Antibody variants against a bacterial oxidative damage protection protein

A glutamate in a loop near the C-terminus of the bacterial oxidative damage protection protein offers its negative charge to arginines on an antibody Fv. The site around it takes in the rest of that loop, an earlier loop bearing lysines, and a helical surface where charged and hydrophobic side chains mix.

The target sequence is: MPEADPNRLVHCKKLDRELPGLAKPPFPTDLGKFVYENVSKEAWDLWLQESVRYINTYRVDLSSREGTEFMMKQLRIWLGLEEGEQAATAWTPPEE

The starting Fv is: VH: EVTLKESGPALVKPTQTLTLTCTFSGFSLSTRVRGVGWIRQPPGKALEWLANIDYADEKYYNPSLKNRLTISKDTSKNQVVLTMTNMDPVDTATYYCARELTGYADVWGQGTMVTVSS VL: DIQMTQSPSSLSASVGDRVTITCLASEDILRMLAWYQQKPGKAPKLLILAAGLLKSGVPSRFSGSGSGTDYTLTISSLQPEDFATYYCQQVRSTPYTFGGGTKVEIK

The predicted pose of the binder on its target:
Amino acid sequence: MPEADPNRLVHCKKLDRELPGLAKPPFPTDLGKFVYENVSKEAWDLWLQESVRYINTYRVDLSSREGTEFMMKQLRIWLGLEEGEQAATAWTPPEE
Amino acid sequence: EVTLKESGPALVKPTQTLTLTCTFSGFSLSTRVRGVGWIRQPPGKALEWLANIDYADEKYYNPSLKNRLTISKDTSKNQVVLTMTNMDPVDTATYYCARELTGYADVWGQGTMVTVSS
Amino acid sequence: DIQMTQSPSSLSASVGDRVTITCLASEDILRMLAWYQQKPGKAPKLLILAAGLLKSGVPSRFSGSGSGTDYTLTISSLQPEDFATYYCQQVRSTPYTFGGGTKVEIK
């Protein structure tokens, strides 16, 4: 799991609070840079928990382009960067 | 399909209050990432952001308009209402409402032209 | 308020040209930047959000880049349908200010 940088506070777009951010971008892409600037470690850990549920439910192949694109789409929806419904899983999201 | 449509008077006299209604469909203001914003554009000029309102009834206004703006919502009718007091000919513009997704205006109404003249 | 300075205000280019439009923010906007396309008589259309994420359905010839205060919209090979005015907007903090626009004319 990516480490926090306790000395670098971000305004977390998911939790709407000033919280410690990640020590580095989780990916080198534009989405990864957005997460680095705007998503806290706490929120990222919530996403990582959610992502395991998608991998298990849809048997996502993270080595494939299709599997990676599915996960990145779910992340964009989760962050509010894309319109859509989160894919269904056996687990109910915390904001219900 | 997400749509928004602006309605209100096409002509307003100076000093009057403008009331614009944004009627939307295909979404609700039911999550914290969705909002409705108002943007205007004077003829031949740049876009100017005016105000927004979100799911939680949080409201933000462009301070350059000196508290002339009030925004409200009626969730039972899928409507957002903007009022702007003390209209002046410089306020002549096309007024748009838009869905804001985390602040990004991802769907726009067609706009309504409002002319302010005596 | 965060001021957005967009340049150039207008440009003329030929079909197939690479076009670059810049947007400077008065303070760090943390990649919370959008690019819009507006054709005459129409509402703006969102092209890019979060500085570099293409909205679904937007042609891949459009790209965004930048960080901090400096951002760029690039059209890699200009097409006749790209004749429009382009606006940047910061969405880091309200008021969500727009740049002054860049009118792109096809020669």

All structures and outcomes here are computed, and no experiment supports them. Residues are numbered sequentially along each chain rather than by an antibody scheme. Antibody positions carry the label VH or VL. Each step makes one or two replacements in the template, meaning the best design so far, and is judged against it.

At the start, VH Arg34 and VH Arg99 form salt bridges with that glutamate, target Glu83, while VH Val33, Leu101 and Thr102 gather around target Gly80. VL mainly covers the helical surface from target Asp30 to Asn38.

Step 1 pairs VH Arg32Glu in CDR-H1 with VL Arg31Leu in CDR-L1, and the variant comes out behind in the prediction. In the template, VH Arg32 only grazes target Lys14. VL Arg31 forms a salt bridge with target Asp30 and lies against target Lys33, despite their shared positive charge. The variant cannot be placed reliably on the target, so its contacts are unknown, and neither replacement can be blamed alone. The template stays.

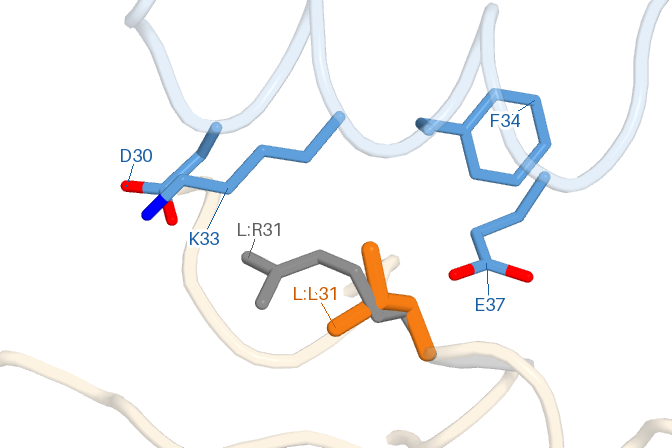
VL Arg31Leu is shown with the variant laid onto the template's pose, the old side chain in gray, the new one in orange, and target Asp30, Lys33, Phe34 and Glu37 in blue. Here and below, any dashes link polar atoms that lie close in one sampled model; the discussion ignores those that don't recur across predictions.

Step 2, VH Val33Phe in CDR-H1, is predicted to be strongly advantageous. Valine rests on target Gly80 alone, whereas phenylalanine also reaches target Leu79. Nearby, VH Arg32 gains a hydrogen bond to the backbone of target Lys14, while VH Arg99 loses its packing against target Glu83 but keeps the salt bridge. Glycine leaves the backbone accessible, and a broad ring probably covers this leucine and glycine patch better than a short side chain can. This variant becomes the template.

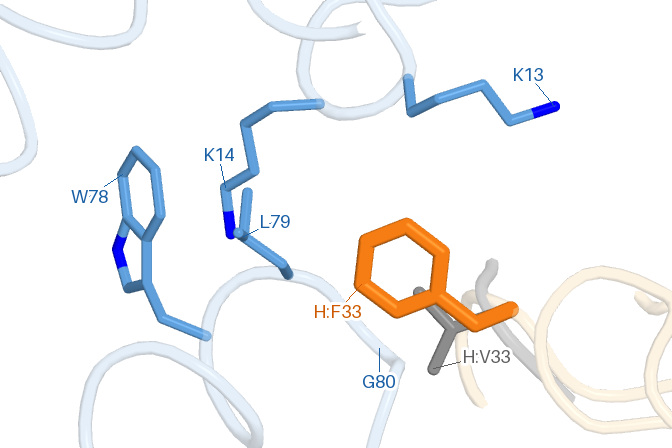
VH Val33Phe is shown with target Lys13, Lys14, Trp78, Leu79 and Gly80.

With VH Leu101Ile in CDR-H3, step 3 gives a design far less likely to bind, by the model. Leucine lies along target Gly80, Glu82 and Glu83, and with isoleucine no dependable complex emerges. The two are equal in size, but isoleucine branches closer to the backbone, so the fit against this loop appears to depend on shape. Leucine is kept.

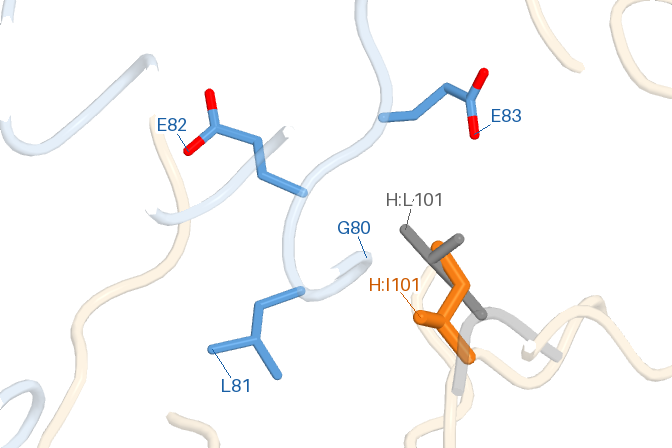
VH Leu101Ile is shown beside target Gly80, Leu81, Glu82 and Glu83.

Step 4 combines VL Gly52His and VL Leu53Lys in CDR-L2 and is computed to be highly unfavorable. The glycine makes only glancing contact with target Asp30, and the leucine sits against target Asp30 and Leu31. The variant's placement is uncertain. Histidine may crowd the helix, or lysine may be a poor cover for hydrophobic target Leu31, but the pair does not separate these possibilities. Both are dropped.

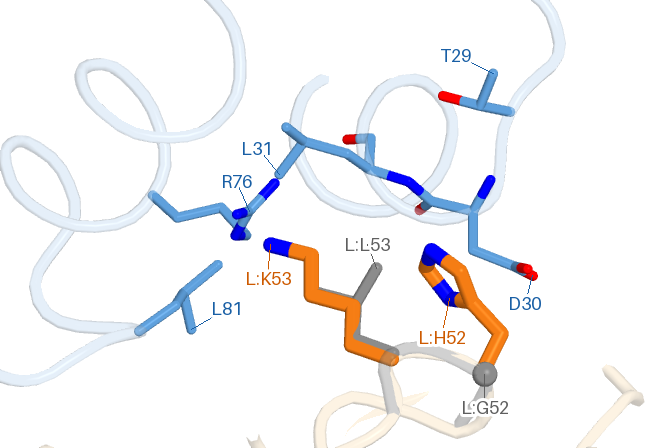
VL Gly52His and VL Leu53Lys are laid onto the template's pose near target Thr29, Asp30, Leu31, Arg76 and Leu81.

In step 5, VH Arg34Lys in CDR-H1 is predicted to be tolerated, with no clear gain or loss. Lysine preserves the salt bridge to target Glu83 and also packs against it. Meanwhile, the negative charge of VH Asp106 comes close to that glutamate, and VH Leu101 loses contact with target Gly80. Either positive side chain seems able to serve here, and the template retains arginine.

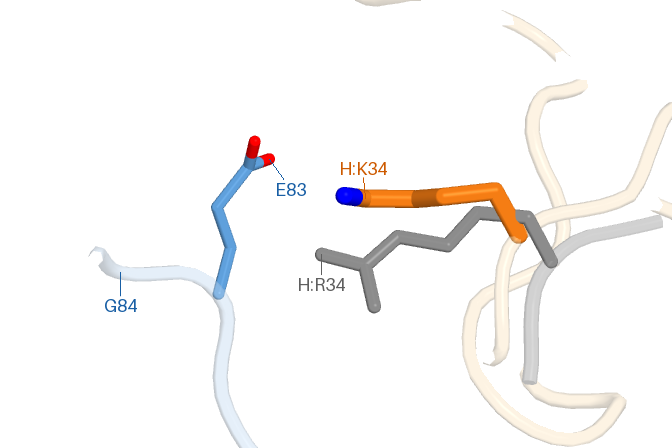
VH Arg34Lys is shown with target Glu83 and Gly84.

Step 6 makes VL Gly52Arg alone, and it comes out far behind in the prediction. Glycine just brushes target Asp30. An arginine might seem a natural partner for that acid, yet the model finds no convincing arrangement of the complex. Together with step 4, this suggests that the position has little room for a side chain, or needs the backbone freedom of glycine, which stays.

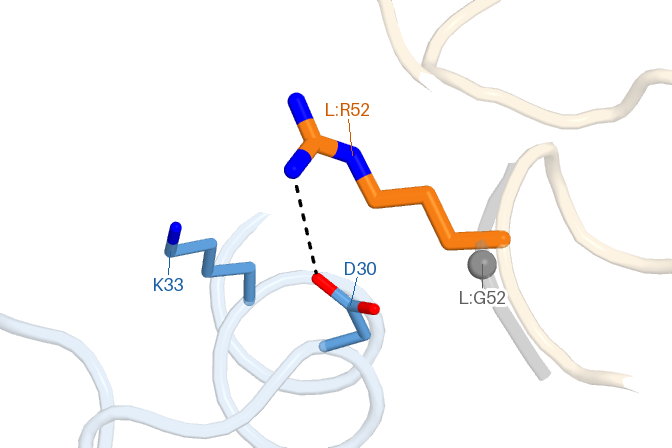
VL Gly52Arg is shown near target Asp30 and Lys33.

VH Leu101Gln, in step 7, is predicted to be severely damaging. The packing of leucine along target Gly80, Glu82 and Glu83 again gives way to an uncertain complex. Glutamine avoids the early branch of isoleucine but ends in a polar amide. The two results suggest that both the shape and the nonpolar surface of leucine matter, and the template is unchanged.

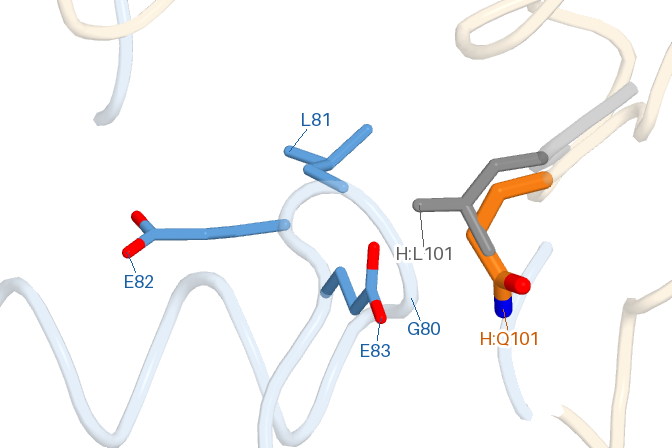
VH Leu101Gln is shown along target Gly80 to Glu83.

Step 8 introduces VH Thr102Ile in CDR-H3, which is computed to be very unfavorable. Threonine makes a hydrogen bond to the backbone of target Gly80, and the variant has no trustworthy position on the target. Isoleucine branches at the same point but is larger and lacks the hydroxyl, so it may crowd the loop or leave a backbone group without a partner. Threonine remains.

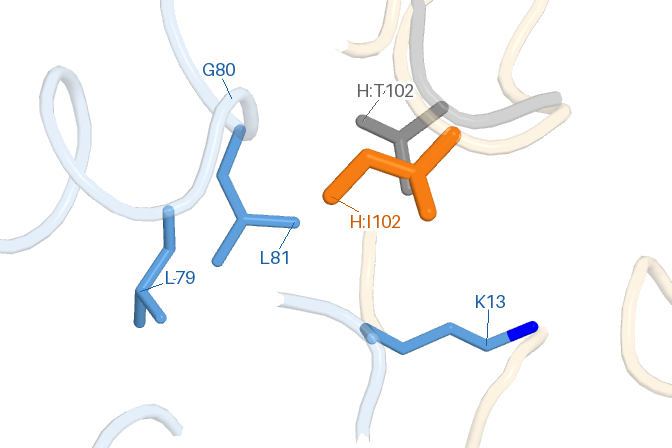
VH Thr102Ile is shown with target Lys13, Leu79, Gly80 and Leu81.

Step 9 is the framework replacement VL Leu49Met, and by the model the result is less likely to bind. Leucine packs against target Leu81, while methionine hardly meets it. Both are hydrophobic, but the compact fork of leucine probably fills this space better than a flexible, unbranched chain. Even outside the CDRs, a conservative replacement can matter, and this one is set aside.

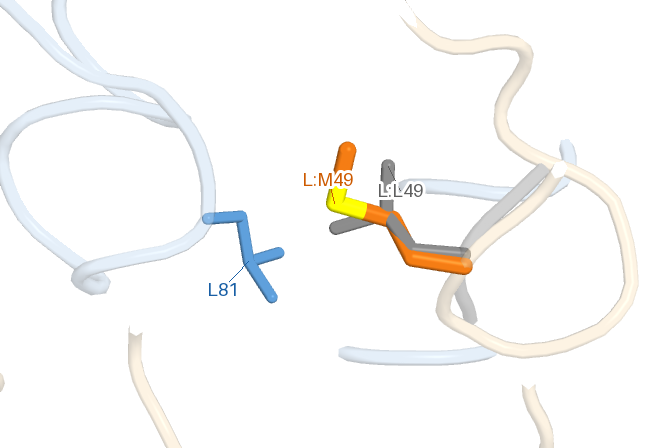
VL Leu49Met is shown next to target Leu81.

In step 10, VH Arg99His in CDR-H3 comes out a long way behind in the prediction. Arginine forms a salt bridge with target Glu83, whereas histidine holds no consistent contact, and the antibody shifts on the target. Histidine is shorter and mostly uncharged at neutral pH, so it likely lacks both the reach and the charge for this role. Arginine stays.

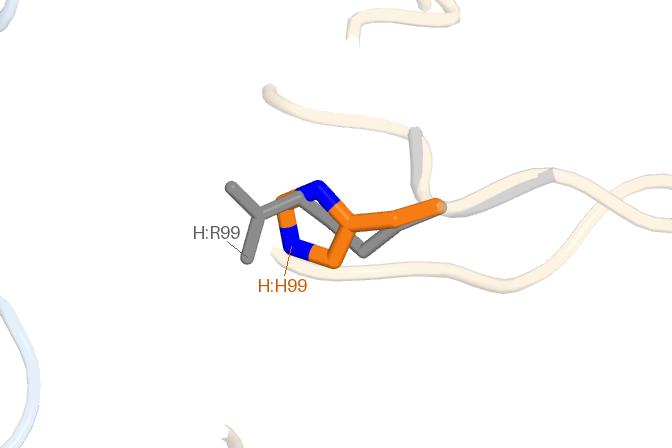
VH Arg99His is shown with the old binder laid onto the new pose and no target residue near enough to draw.

Step 11, VL Leu30Lys in CDR-L1, is computed to be highly favorable. Like leucine, lysine rests against target Glu37 and uses its backbone to hydrogen bond with target Asn38. The only new contact comes from the neighboring VL Arg31, which now also packs against target Glu37. A positive, water-friendly side chain may suit this acidic spot, but no salt bridge from the lysine appears, and the contacts do not explain so large a gain. The replacement joins the template.

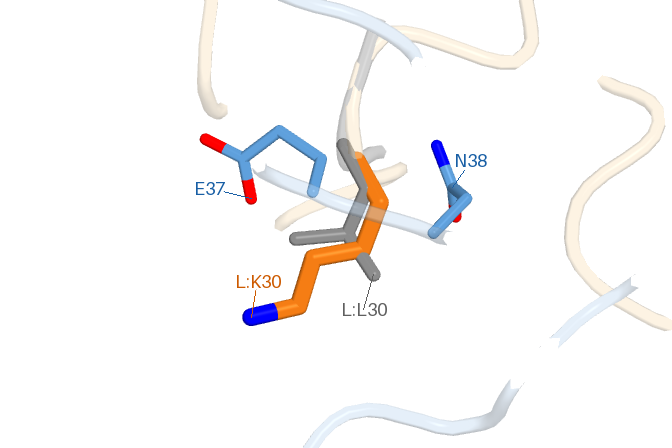
VL Leu30Lys is shown with target Glu37 and Asn38.

Step 12 makes VH Phe33Ser, which is predicted to be damaging. The ring covers target Leu79 and Gly80, while the small, polar serine keeps no lasting contact. VH Arg32 also loses its packing and its hydrogen bond with target Lys14. As in step 2, the ring seems to help seat its neighbor, and phenylalanine is retained.

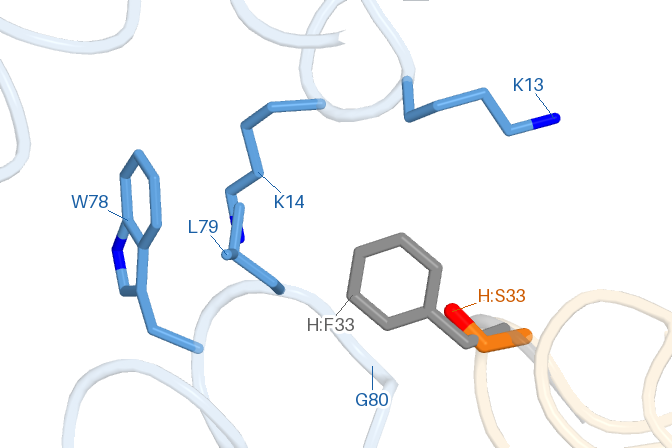
VH Phe33Ser is shown among target Lys13, Lys14, Trp78, Leu79 and Gly80.

VH Phe33Tyr, in step 13, comes out about level in the prediction. Tyrosine covers target Leu79 and Gly80 as phenylalanine does, and adds hydrogen bonds to target Lys14 and the backbone of target Trp78. These may only repay the cost of taking the hydroxyl out of water. The shared ring appears to be what counts, and the template keeps phenylalanine.

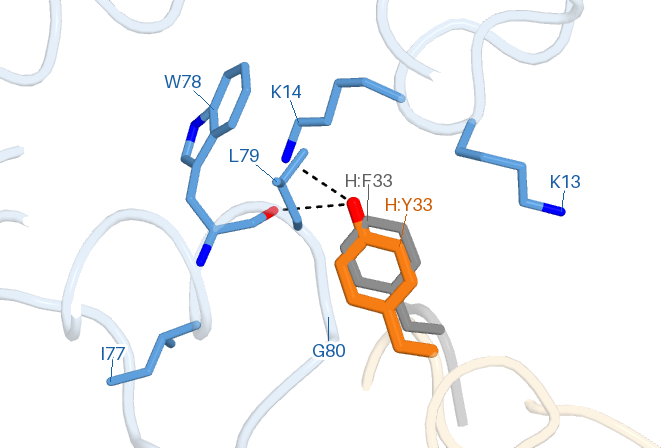
VH Phe33Tyr is shown with target Lys13, Lys14 and Ile77 to Gly80.

Step 14 joins VH Tyr104Phe in CDR-H3 to VL Arg31Leu, and the design is more likely to bind, by the model. Tyrosine only skims target Phe34 and Leu81, whereas phenylalanine settles against Leu81. At VL position 31, leucine gives up the salt bridge to target Asp30 but removes a positive charge beside target Lys33, while still packing against target Lys33 and Glu37. VL Met32 also gains contact with target Phe34.

Closer hydrophobic packing and less repulsion could both contribute, but neither replacement is tested alone. VL Arg31Leu was also in the pair that fell behind in step 1, on an earlier template, which shows how little a pair reveals about each member. Both replacements are carried into the template.

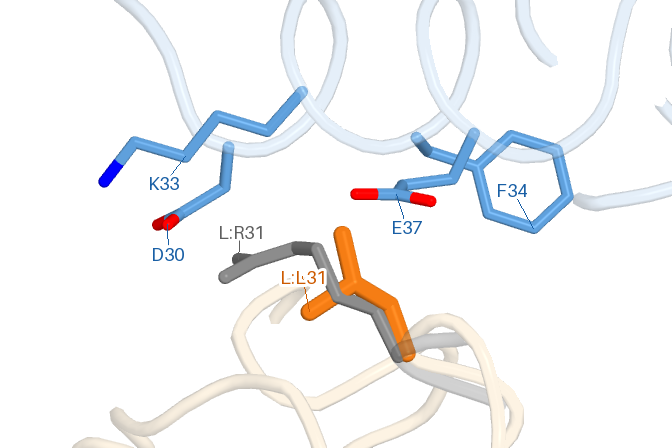
VL Arg31Leu is shown facing target Asp30, Lys33, Phe34 and Glu37.

Step 15 couples VH Arg34Leu with VL Lys30Arg and is computed to be unfavorable. In VH, leucine loses the salt bridge to target Glu83 and finds no stable contact, although VH Phe33 now reaches target Trp78. In VL, arginine keeps the contacts of lysine and adds a salt bridge with target Glu37, but approaches the like charge of target Arg8. The lost pairing with target Glu83 is a plausible cause, though the repulsion may share in it. Neither replacement is kept.

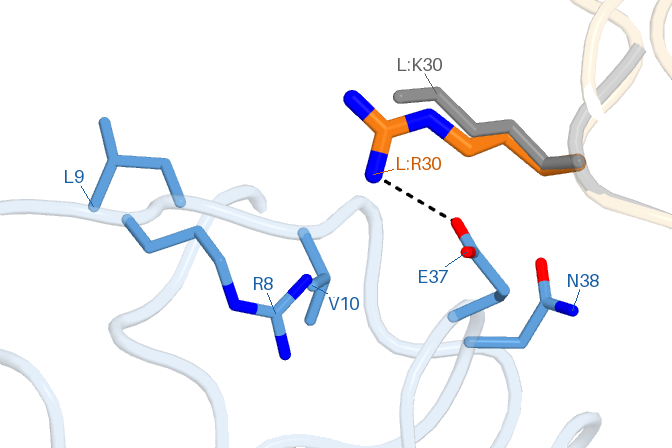
VL Lys30Arg is shown with target Arg8, Leu9, Val10, Glu37 and Asn38.

In step 16, VH Arg32Asp is predicted to be strongly damaging. Arginine lies against target Lys14 and hydrogen bonds to its backbone, even though both are positive. Aspartate offers the opposite charge but makes no persistent contact. Reach and the ability to donate a hydrogen bond probably matter more here than charge matching, a reading that also fits the glutamate in step 1. The template keeps arginine.

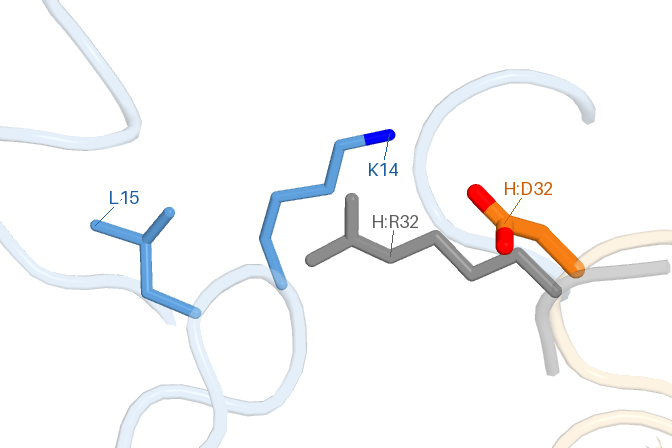
VH Arg32Asp is shown beside target Lys14 and Leu15.

The best design overall is the template from step 14, carrying VH Val33Phe, VH Tyr104Phe, VL Leu30Lys and VL Arg31Leu. It comes out far ahead of the start in the prediction, and its interface is modelled with confidence.

Its sequence is: VH: EVTLKESGPALVKPTQTLTLTCTFSGFSLSTRFRGVGWIRQPPGKALEWLANIDYADEKYYNPSLKNRLTISKDTSKNQVVLTMTNMDPVDTATYYCARELTGFADVWGQGTMVTVSS VL: DIQMTQSPSSLSASVGDRVTITCLASEDIKLMLAWYQQKPGKAPKLLILAAGLLKSGVPSRFSGSGSGTDYTLTISSLQPEDFATYYCQQVRSTPYTFGGGTKVEIK

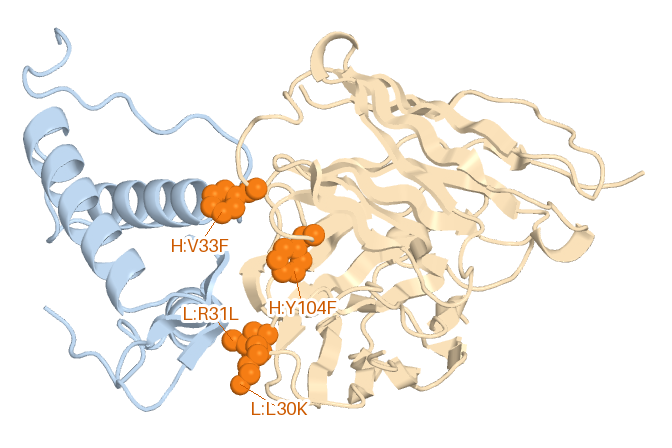
The whole final complex is shown with the target in pale blue, the antibody in pale orange and the side chains that differ from the start as orange spheres.

Against this target, the predictions favor a close fit around the stretch from target Leu79 to Glu83. That means an aromatic ring at VH 33 over target Leu79 and Gly80, leucine at VH 101 along the loop, and threonine at VH 102 to bond with its backbone. Target Glu83 is best met by arginine at VH 99 and arginine or lysine at VH 34. Leucine at VL 49 suits target Leu81, and arginine at VH 32 reaches the backbone of target Lys14.

On the helical surface, the predictions favor lysine at VL 30 beside target Glu37 and glycine at VL 52 beside target Asp30. Leucine at VL 31, leucine at VL 53 and phenylalanine at VH 104 supply nonpolar packing, though the evidence for each comes only from pairs. The model argues against a small side chain at VH 33, against swapping the fitted leucines for similar residues, and against choosing a charge at VH 32 or VL 52 simply because its opposite lies nearby.